# A nanobody against a SAM domain-containing protein from Glomeraceae

The surface covered by this nanobody, on a SAM domain-containing protein from Glomeraceae, comprised an N-terminal strand, a largely hydrophobic patch between helices, and a polar flank rich in acidic side chains. All structures and outcomes here were computed predictions, not assay results.

Target sequence: MSEIIHYDTEELISYLRVHDDLQQLIEEDFDIIRKERITGRSFLKLTEEKLRSYGMKGGPASDLADFVESLREKLGINSR

Starting nanobody: QVQLVESGGGLVQAGGSLRLSCAASGFTSSIRALHWYRQAPGKEREWVAAIRTGDGSTHYADSVKGRFTISRDNAKNTVYLQMNSLKPEDTAVYYCNVFELLSLLVANFYWGQGTQVTVSA

Predicted starting complex, target first:
Amino acid sequence: MSEIIHYDTEELISYLRVHDDLQQLIEEDFDIIRKERITGRSFLKLTEEKLRSYGMKGGPASDLADFVESLREKLGINSR
Amino acid sequence: QVQLVESGGGLVQAGGSLRLSCAASGFTSSIRALHWYRQAPGKEREWVAAIRTGDGSTHYADSVKGRFTISRDNAKNTVYLQMNSLKPEDTAVYYCNVFELLSLLVANFYWGQGTQVTVSA
């Protein structure tokens, strides 16, 4: 059993693929995560700006950034 | 106790077909997805296909789209991979993977032992 901060890239994608909040994402969006070798730890540092810089469309990038902020709050990781 | 058993691998000529099976047992209702991965010698493990348990939606890597079909037996925890139009590049050990979500932050990932697929020119 593993917490998200320890996921490798494929584990992270498997986790993201099953969340209802992210149902609008398509495999093209997950391929960007794979290409950039984003892990669970790296995922928690993502911003919408970074995701767009990797070529992700604005909608999916915004949805993922919101999801990241939700996880950071639940893990107790303050941005300030 | 969780068990994953793959079968159906073998030697086949290019252009041929194979059907892989993965029998899953010991899982709870928290299983959210079943996957196929493959790994060729000297290469990183590559995701191939996924099926979500909730809505049955299917997902494929670009390299196999149109040739491979993932499916699931509604009455059993068995997932299949129908592989058509096989190419030498498809040669690999194919692994079944099950994703079990325990909570928002915690999951289990289960791997089978793999089944060899060899595609000759």
């Amino acid at each position: 059993m593993s917490e998200i901060i320890h996921y490798d890239t494929e584990e992270l994608i498997s986790y993201l693929r099953v969340h209802d909040d992210l149902q609008q994402l398509i495999e093209e969006d997950f391929d960007i995560i794979r290409k950039e070798r984003i892990t669970g730890r790296s995922f928690l540092k993502l911003t919408e700006e970074k995701l767009r810089s990797y070529g992700m469309k604005g909608g999916p990038a915004s949805d993922l950034a919101d999801f990241v902020e939700s996880l950071r709050e639940k893990l107790g990781i303050n941005s300030r | 106790q969780v068990q994953l058993v793959e079968s159906g691998g073998g030697l086949v000529q290019a252009g041929g077909s194979l059907r892989l099976s993965c029998a899953a047992s010991g899982f709870t209702s928290s299983i959210r997805a079943l996957h196929w991965y493959r790994q060729a010698p000297g290469k990183e493990r590559e995701w191939v296909a996924a099926i979500r348990t909730g809505d049955g939606s299917t997902h494929y890597a670009d390299s196999v789209k149109g040739r491979f079909t993932i499916s699931r037996d509604n009455a059993k925890n068995t997932v299949y991979l129908q592989m058509n139009s096989l190419k030498p590049e498809d040669t690999a050990v194919y692994y079944c993977n099950v994703f079990e979500l325990l909570s928002l932050l915690v999951a289990n990932f289960y791997w089978g032992q793999g089944t060899q697929v060899t595609v000759s020119a």

Numbering ran sequentially along each chain, following no antibody scheme. The binder's CDR3 loop lay along the target's strand and covered target Tyr15, Val18, Leu71 and Leu75, while CDR2 faced the flank around target Arg17, Asp20 and Glu27.

Each step was compared with the reference, the best design up to that point. Below, replaced residues always belong to the binder, and the partners they touched to the target.

## Step 1: His32, Gly101 and Lys105

Histidine went in place of Arg32, glycine in place of Leu101 and lysine in place of Leu105. The old residues had rested against Val18, Tyr15 and Leu75, respectively. The variant came out behind in the prediction, and the starting design remained the reference. No reliable pose emerged, but losing two leucines may have weakened hydrophobic packing.

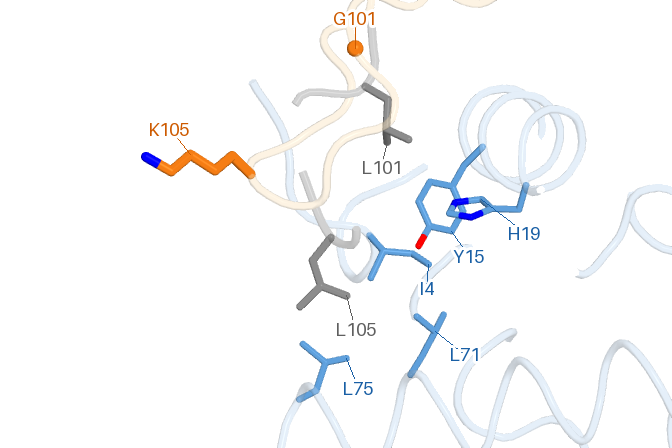
Lysine in place of Leu105 and glycine in place of Leu101, laid onto the reference pose near target Tyr15 and Leu75, with old side chains gray, new ones orange and target residues blue. Dashes in these pictures mark polar contacts in a single prediction; the description keeps to bonds found in a majority of the models.

## Step 2: Met99, Ser106 and Ile107

Methionine stood in place of Phe99, serine in place of Val106 and isoleucine in place of Ala107. Phe99 had touched Ser14, Tyr15 and Val18, Val106 had met Met1, and Ala107's backbone had hydrogen-bonded to Ser2 and Tyr7. Predicted binding was far weaker. The pose was uncertain, though a branched side chain at 107 might have crowded the backbone pairing.

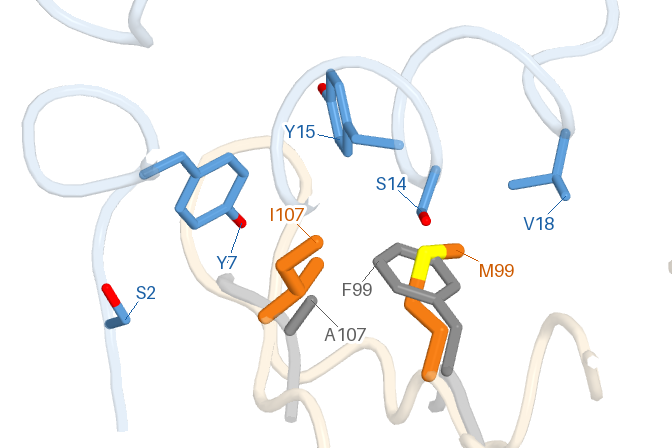
Isoleucine in place of Ala107 and methionine in place of Phe99, with target Ser2, Tyr7 and Tyr15.

## Step 3: Arg50 and Glu59

CDR2 received arginine in place of Ala50 and glutamate in place of His59. Both old residues had touched Arg17, and His59 had hydrogen-bonded to Glu27. This was a much poorer predicted binder, with no dependable pose. Repulsion was a plausible cause, as the old geometry would have set arginine beside Arg17 and glutamate beside Glu27.

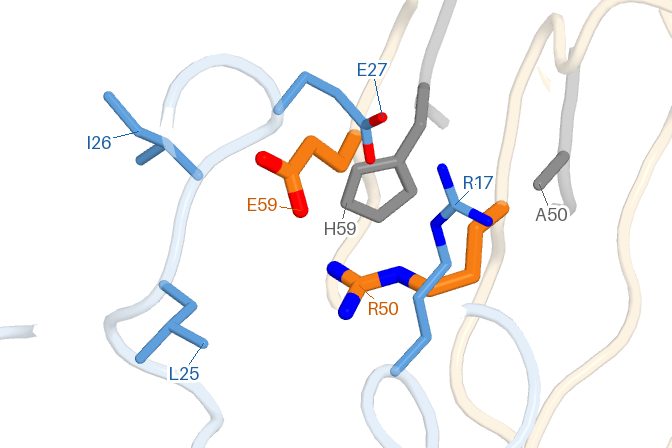
Glutamate in place of His59 and arginine in place of Ala50, with target Arg17 and Glu27.

## Step 4: Phe32, Glu52 and Lys105

This step put phenylalanine in place of Arg32, glutamate in place of Arg52 and lysine in place of Leu105. Arg32 had met Val18, Arg52 had grazed Arg17, Asp20 and Gln23, and Leu105 had covered Leu75. The variant fell far behind in the prediction and could not be placed reliably. Reversing the charge near Asp20 may have contributed.

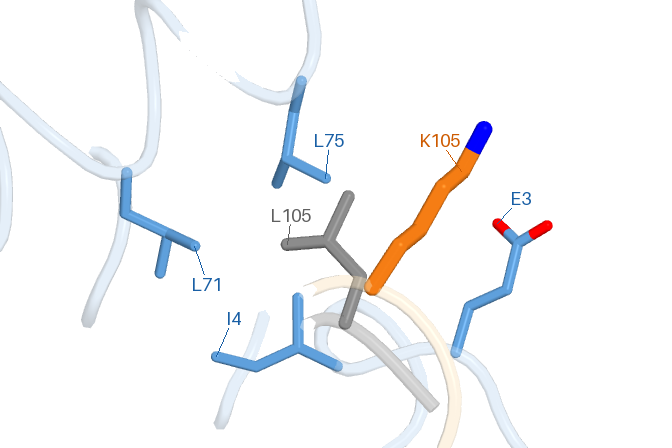
Lysine in place of Leu105, with target Ile4, Leu71 and Leu75.

## Step 5: His52 and Thr107

Histidine was tried in place of Arg52, which had lain near Asp20, and threonine in place of Ala107, the backbone partner of Ser2. The design was predicted to bind far more weakly. Its contacts were unresolved, leaving lost positive charge and branching at 107 as possible causes.

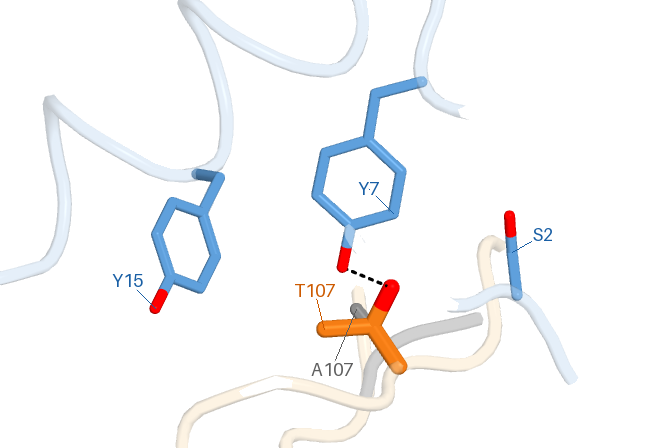
Threonine in place of Ala107, with target Ser2, Tyr7 and Tyr15.

## Step 6: Ser50, Glu106 and Trp108

The replacements were serine in place of Ala50, glutamate in place of Val106 and tryptophan in place of Asn108. Ala50 had touched Arg17, and the other two Met1. A poorer predicted binder resulted, without a trustworthy pose. Added charge and bulk perhaps disturbed the fit around Met1.

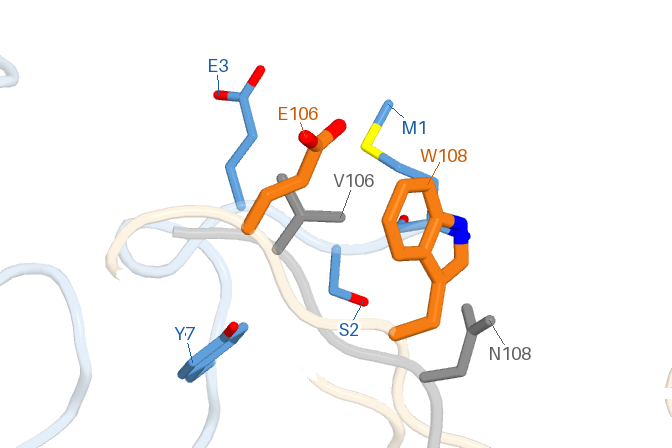
Tryptophan in place of Asn108 and glutamate in place of Val106, with target Met1, Ser2 and Glu3.

## Step 7: Leu32 and Arg109

Leucine went in place of Arg32, beside Val18, and arginine in place of Phe109, whose ring had lain against Tyr7 and Glu11. The prediction put this variant far behind. Its placement was doubtful, but any attraction to Glu11 may have been too small to repay the lost aromatic packing.

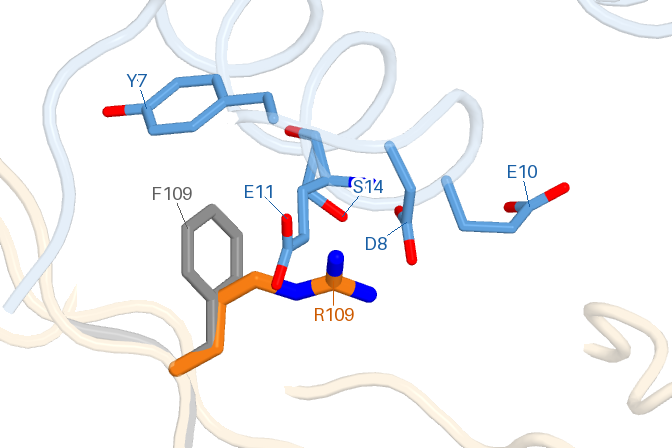
Arginine in place of Phe109, laid onto the reference pose near target Tyr7 and Glu11.

## Step 8: Asp52, Thr59 and Asn104

Aspartate stood in place of Arg52, threonine in place of His59 and asparagine in place of Leu104. Arg52 had brushed Asp20, His59 had bonded to Glu27, and Leu104 had leaned on Leu71 and Lys74. Modelled binding was much weaker, with no convincing pose. An acid near Asp20 and an amide against a hydrophobic patch were both plausible liabilities.

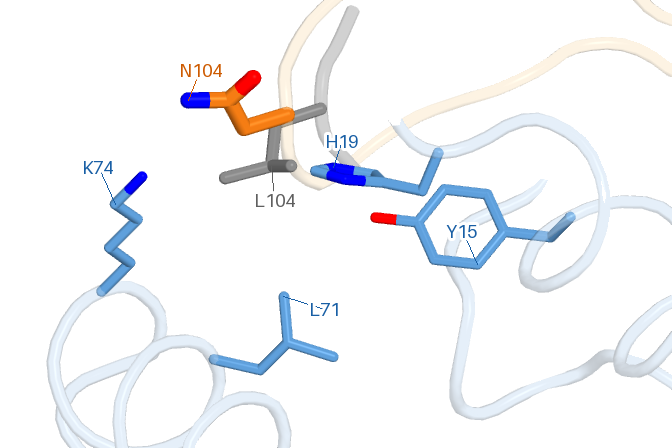
Asparagine in place of Leu104, with target Tyr15, Leu71 and Lys74.

## Step 9: Lys54 and Trp109

Lysine was tried in place of Gly54, which had lacked a steady partner, and tryptophan in place of Phe109, next to Tyr7 and Glu11. The variant came out ahead in the prediction and became the reference.

Lys54 formed a salt bridge with Asp20. Trp109 kept the aromatic packing and added a hydrogen bond to Ser14, which a phenyl ring cannot offer. Together these apparently outweighed the loss of binder Phe99's contact with Ser14 and of backbone hydrogen bonds from binder Leu105 to Ile4 and binder Ala107 to Tyr7.

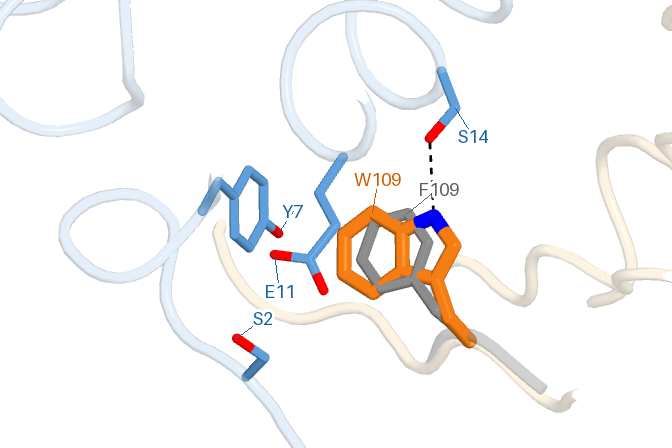
Tryptophan in place of Phe109, with target Tyr7, Glu11 and Ser14.

## Step 10: Arg54, Leu99 and Gly108

This step put arginine in place of Lys54, leucine in place of Phe99 and glycine in place of Asn108. Lys54 had paired with Asp20, Phe99 had covered Tyr15 and Val18, and Asn108 had bonded to Met1's backbone. The design was predicted to bind far more tightly, and all three replacements were carried forward.

Arg54 kept the salt bridge, Leu99 touched only Val18, and Gly108 scarcely reached Met1, while binder Leu104 gained contact with Phe67. A smaller residue at 99 may have let CDR3 settle better, although the contacts alone did not explain so large a gain.

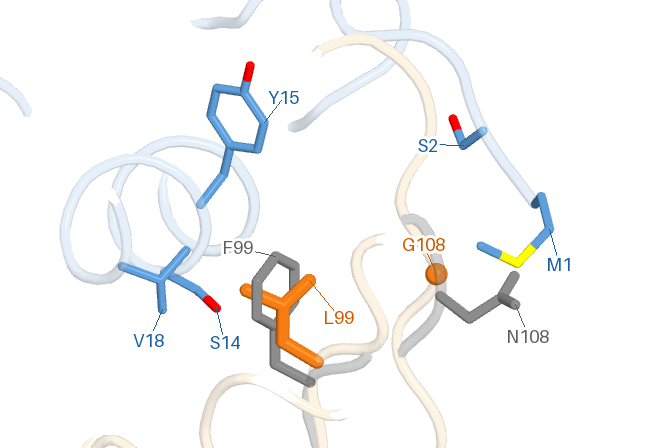
Leucine in place of Phe99 and glycine in place of Asn108, with target Met1, Tyr15 and Val18.

## Step 11: Met52, Asp100 and Phe104

Methionine went in place of Arg52, aspartate in place of Glu100 and phenylalanine in place of Leu104. Arg52 by now held Asp20 in a salt bridge and bonded to Arg17's backbone. Glu100 had skimmed Met1, and Leu104 had touched Phe67, Leu71 and Lys74. This was a far poorer predicted binder.

Met52 merely rested on Arg17, Asp100 had no steady partner, and Phe104 added contact with His19. Binder Trp109 lost Tyr7 and Ser14. The forfeited polar bonds probably mattered more than the extra packing.

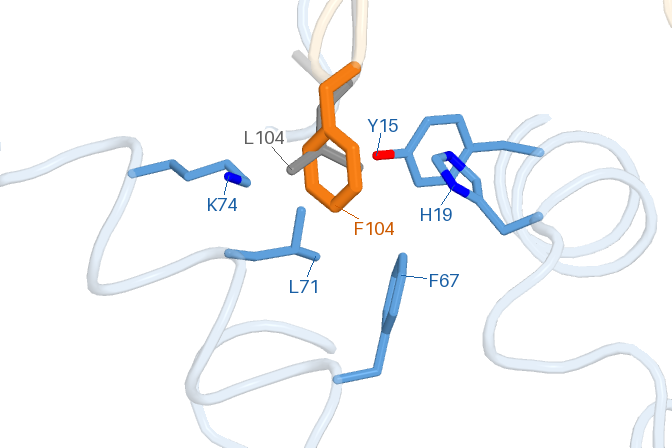
Phenylalanine in place of Leu104, with target His19, Phe67 and Leu71.

## Step 12: Tyr33, Asn59 and Trp102

The binder received tyrosine in place of Ala33, asparagine in place of His59 and tryptophan in place of Leu102. Ala33 had grazed Val18, His59 had engaged Arg17 and Glu27, and Leu102 had touched Met1. The variant finished far behind in the prediction.

Tyr33 and Asn59 both hydrogen-bonded to Glu27, Asn59 also reached Asp31, and Trp102 found no lasting contact. Further polar bonds appeared elsewhere, but binder Trp47 lost Arg17 and Glu27, and binder Arg52 lost Arg17's backbone. The binder seemed to have shifted, trading framework packing for less valuable bonds.

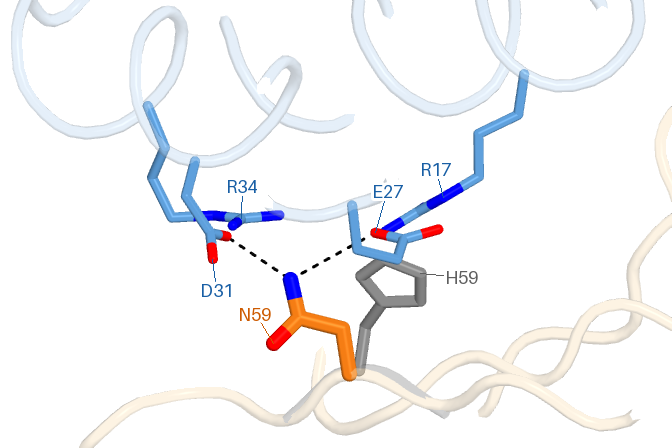
Asparagine in place of His59, with the old binder laid onto the new pose near target Glu27 and Asp31.

## Step 13: Gln33, Ala108 and Tyr109

Glutamine stood in place of Ala33, alanine in place of Gly108 and tyrosine in place of Trp109. The first two had only brushed Val18 and Met1, respectively, whereas Trp109 had engaged Tyr7, Glu11, Ser14 and Tyr15. Predicted binding weakened greatly, and the pose was unreliable. Tyrosine may have been unable to reproduce the indole's packing and hydrogen bond.

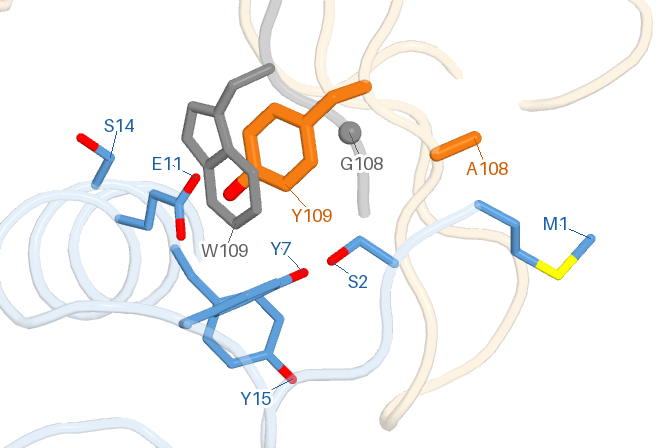
Tyrosine in place of Trp109 and alanine in place of Gly108, with target Met1, Tyr7 and Ser14.

## Step 14: Arg57, Asp105 and Asn108

The replacements were arginine in place of Ser57, aspartate in place of Leu105 and asparagine in place of Gly108. Ser57 had lacked a stable contact, Leu105 had touched Lys74 and Leu75, and Gly108 had skimmed Met1. The result was a better predicted binder and the new reference.

Arg57 hydrogen-bonded to Gln23's backbone, and the restored Asn108 to Met1's. Asp105 lay against Ile4 and Leu75, its backbone bonding to Ile4 and Tyr7, while binder Leu104 lost Phe67. Closer pairing with the target's N-terminal segment may have helped, though no single replacement could be credited.

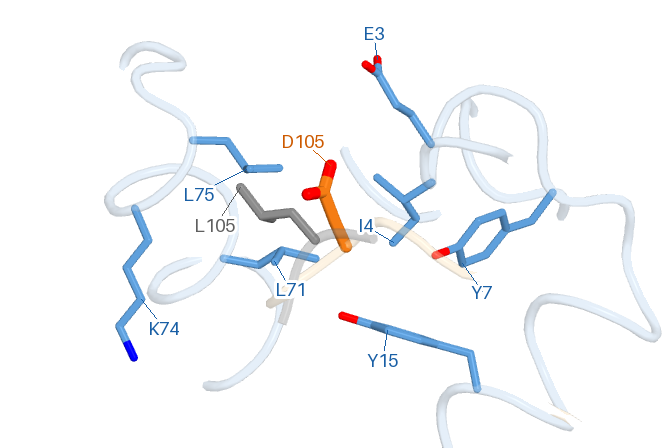
Aspartate in place of Leu105, with target Ile4, Tyr7 and Leu75.

## Step 15: Phe99, Phe105 and Gly107

Phenylalanine went in place of both Leu99 and Asp105, and glycine in place of Ala107. Leu99 had touched Val18, Asp105 had engaged Ile4, Tyr7 and Leu75, and Ala107 had paired with Ser2. The design was predicted to bind much more weakly.

Phe99 added Tyr15, Phe105 added Leu71 and Lys74, and the backbone bond to Tyr7 passed to Gly107. These richer contacts did not explain the decline, which might have reflected strain from the rings or flexibility from glycine.

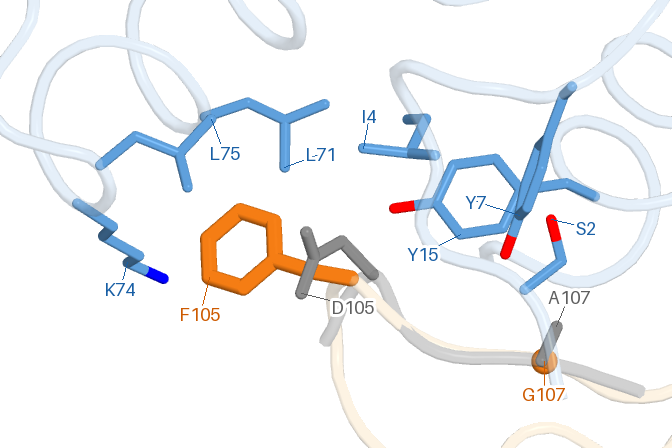
Phenylalanine in place of Asp105 and glycine in place of Ala107, with target Ser2, Ile4 and Leu75.

## Step 16: Phe99 and Leu105

Two starting residues returned: phenylalanine in place of Leu99, beside Val18, and leucine in place of Asp105, the partner of Ile4, Tyr7 and Leu75. The variant came out far behind in the prediction. Phe99 regained Tyr15, but Leu105 kept only Leu75. Lost backbone bonds may have hurt, as may the ring at 99 shared with the preceding variant.

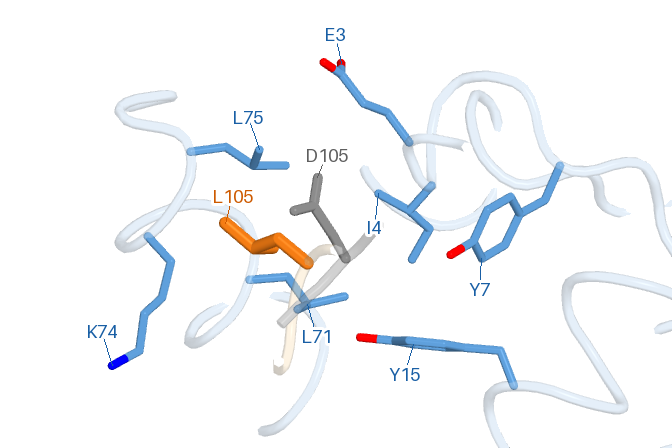
Leucine in place of Asp105, with target Ile4, Tyr7 and Leu75.

## Step 17: Tyr99, Trp101 and Phe104

CDR3 received tyrosine in place of Leu99, tryptophan in place of Leu101 and phenylalanine in place of Leu104. Together these leucines had covered Val18, Tyr15, Leu71, Lys74 and Leu75. This was a much poorer predicted binder, with no credible pose. Three aromatic side chains may have overfilled the interface.

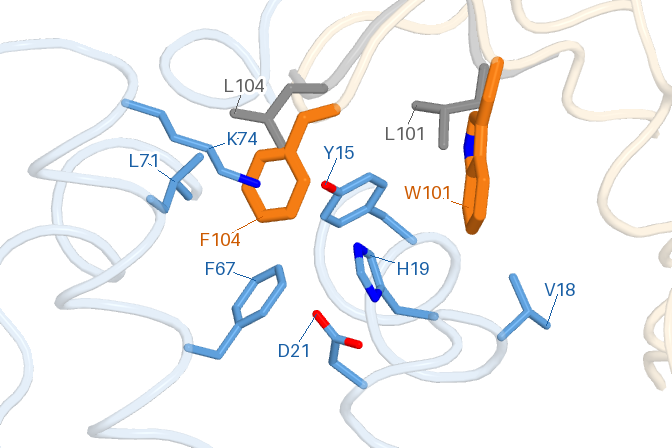
Phenylalanine in place of Leu104 and tryptophan in place of Leu101, with target Tyr15, Val18 and Leu71.

## The final design and what the target favored

The best design came from step 14 and stood far ahead of the start in the prediction, with a confidently modelled interface. It carried five replacements: Arg54, Arg57, Leu99, Asp105 and Trp109.

Final nanobody: QVQLVESGGGLVQAGGSLRLSCAASGFTSSIRALHWYRQAPGKEREWVAAIRTRDGRTHYADSVKGRFTISRDNAKNTVYLQMNSLKPEDTAVYYCNVLELLSLDVANWYWGQGTQVTVSA

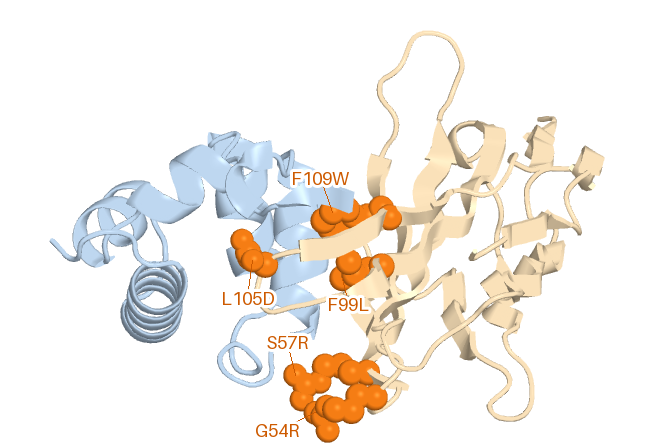
The final complex, with the target pale blue, the binder pale orange and side chains that differ from the start as orange spheres.

On the polar flank, the predictions favored arginines at binder positions 52 and 54 facing target Asp20, and another at 57 reaching target Gln23, with binder Trp47 and His59 against target Arg17 and Glu27. On the hydrophobic patch they favored leucines at binder positions 99, 101 and 104. Along the target's N-terminal segment they favored backbone pairing through binder Asp105 and a small Ala107, with binder Trp109 spanning target Tyr7, Glu11 and Ser14.

The predictions disfavored designs with acids at binder position 52 or 59, lysine at 105, branched residues at 107, or aromatic rings in place of the CDR3 leucines. Because replacements always came in groups, these preferences were inferences, and extra contacts alone did not ensure tighter predicted binding.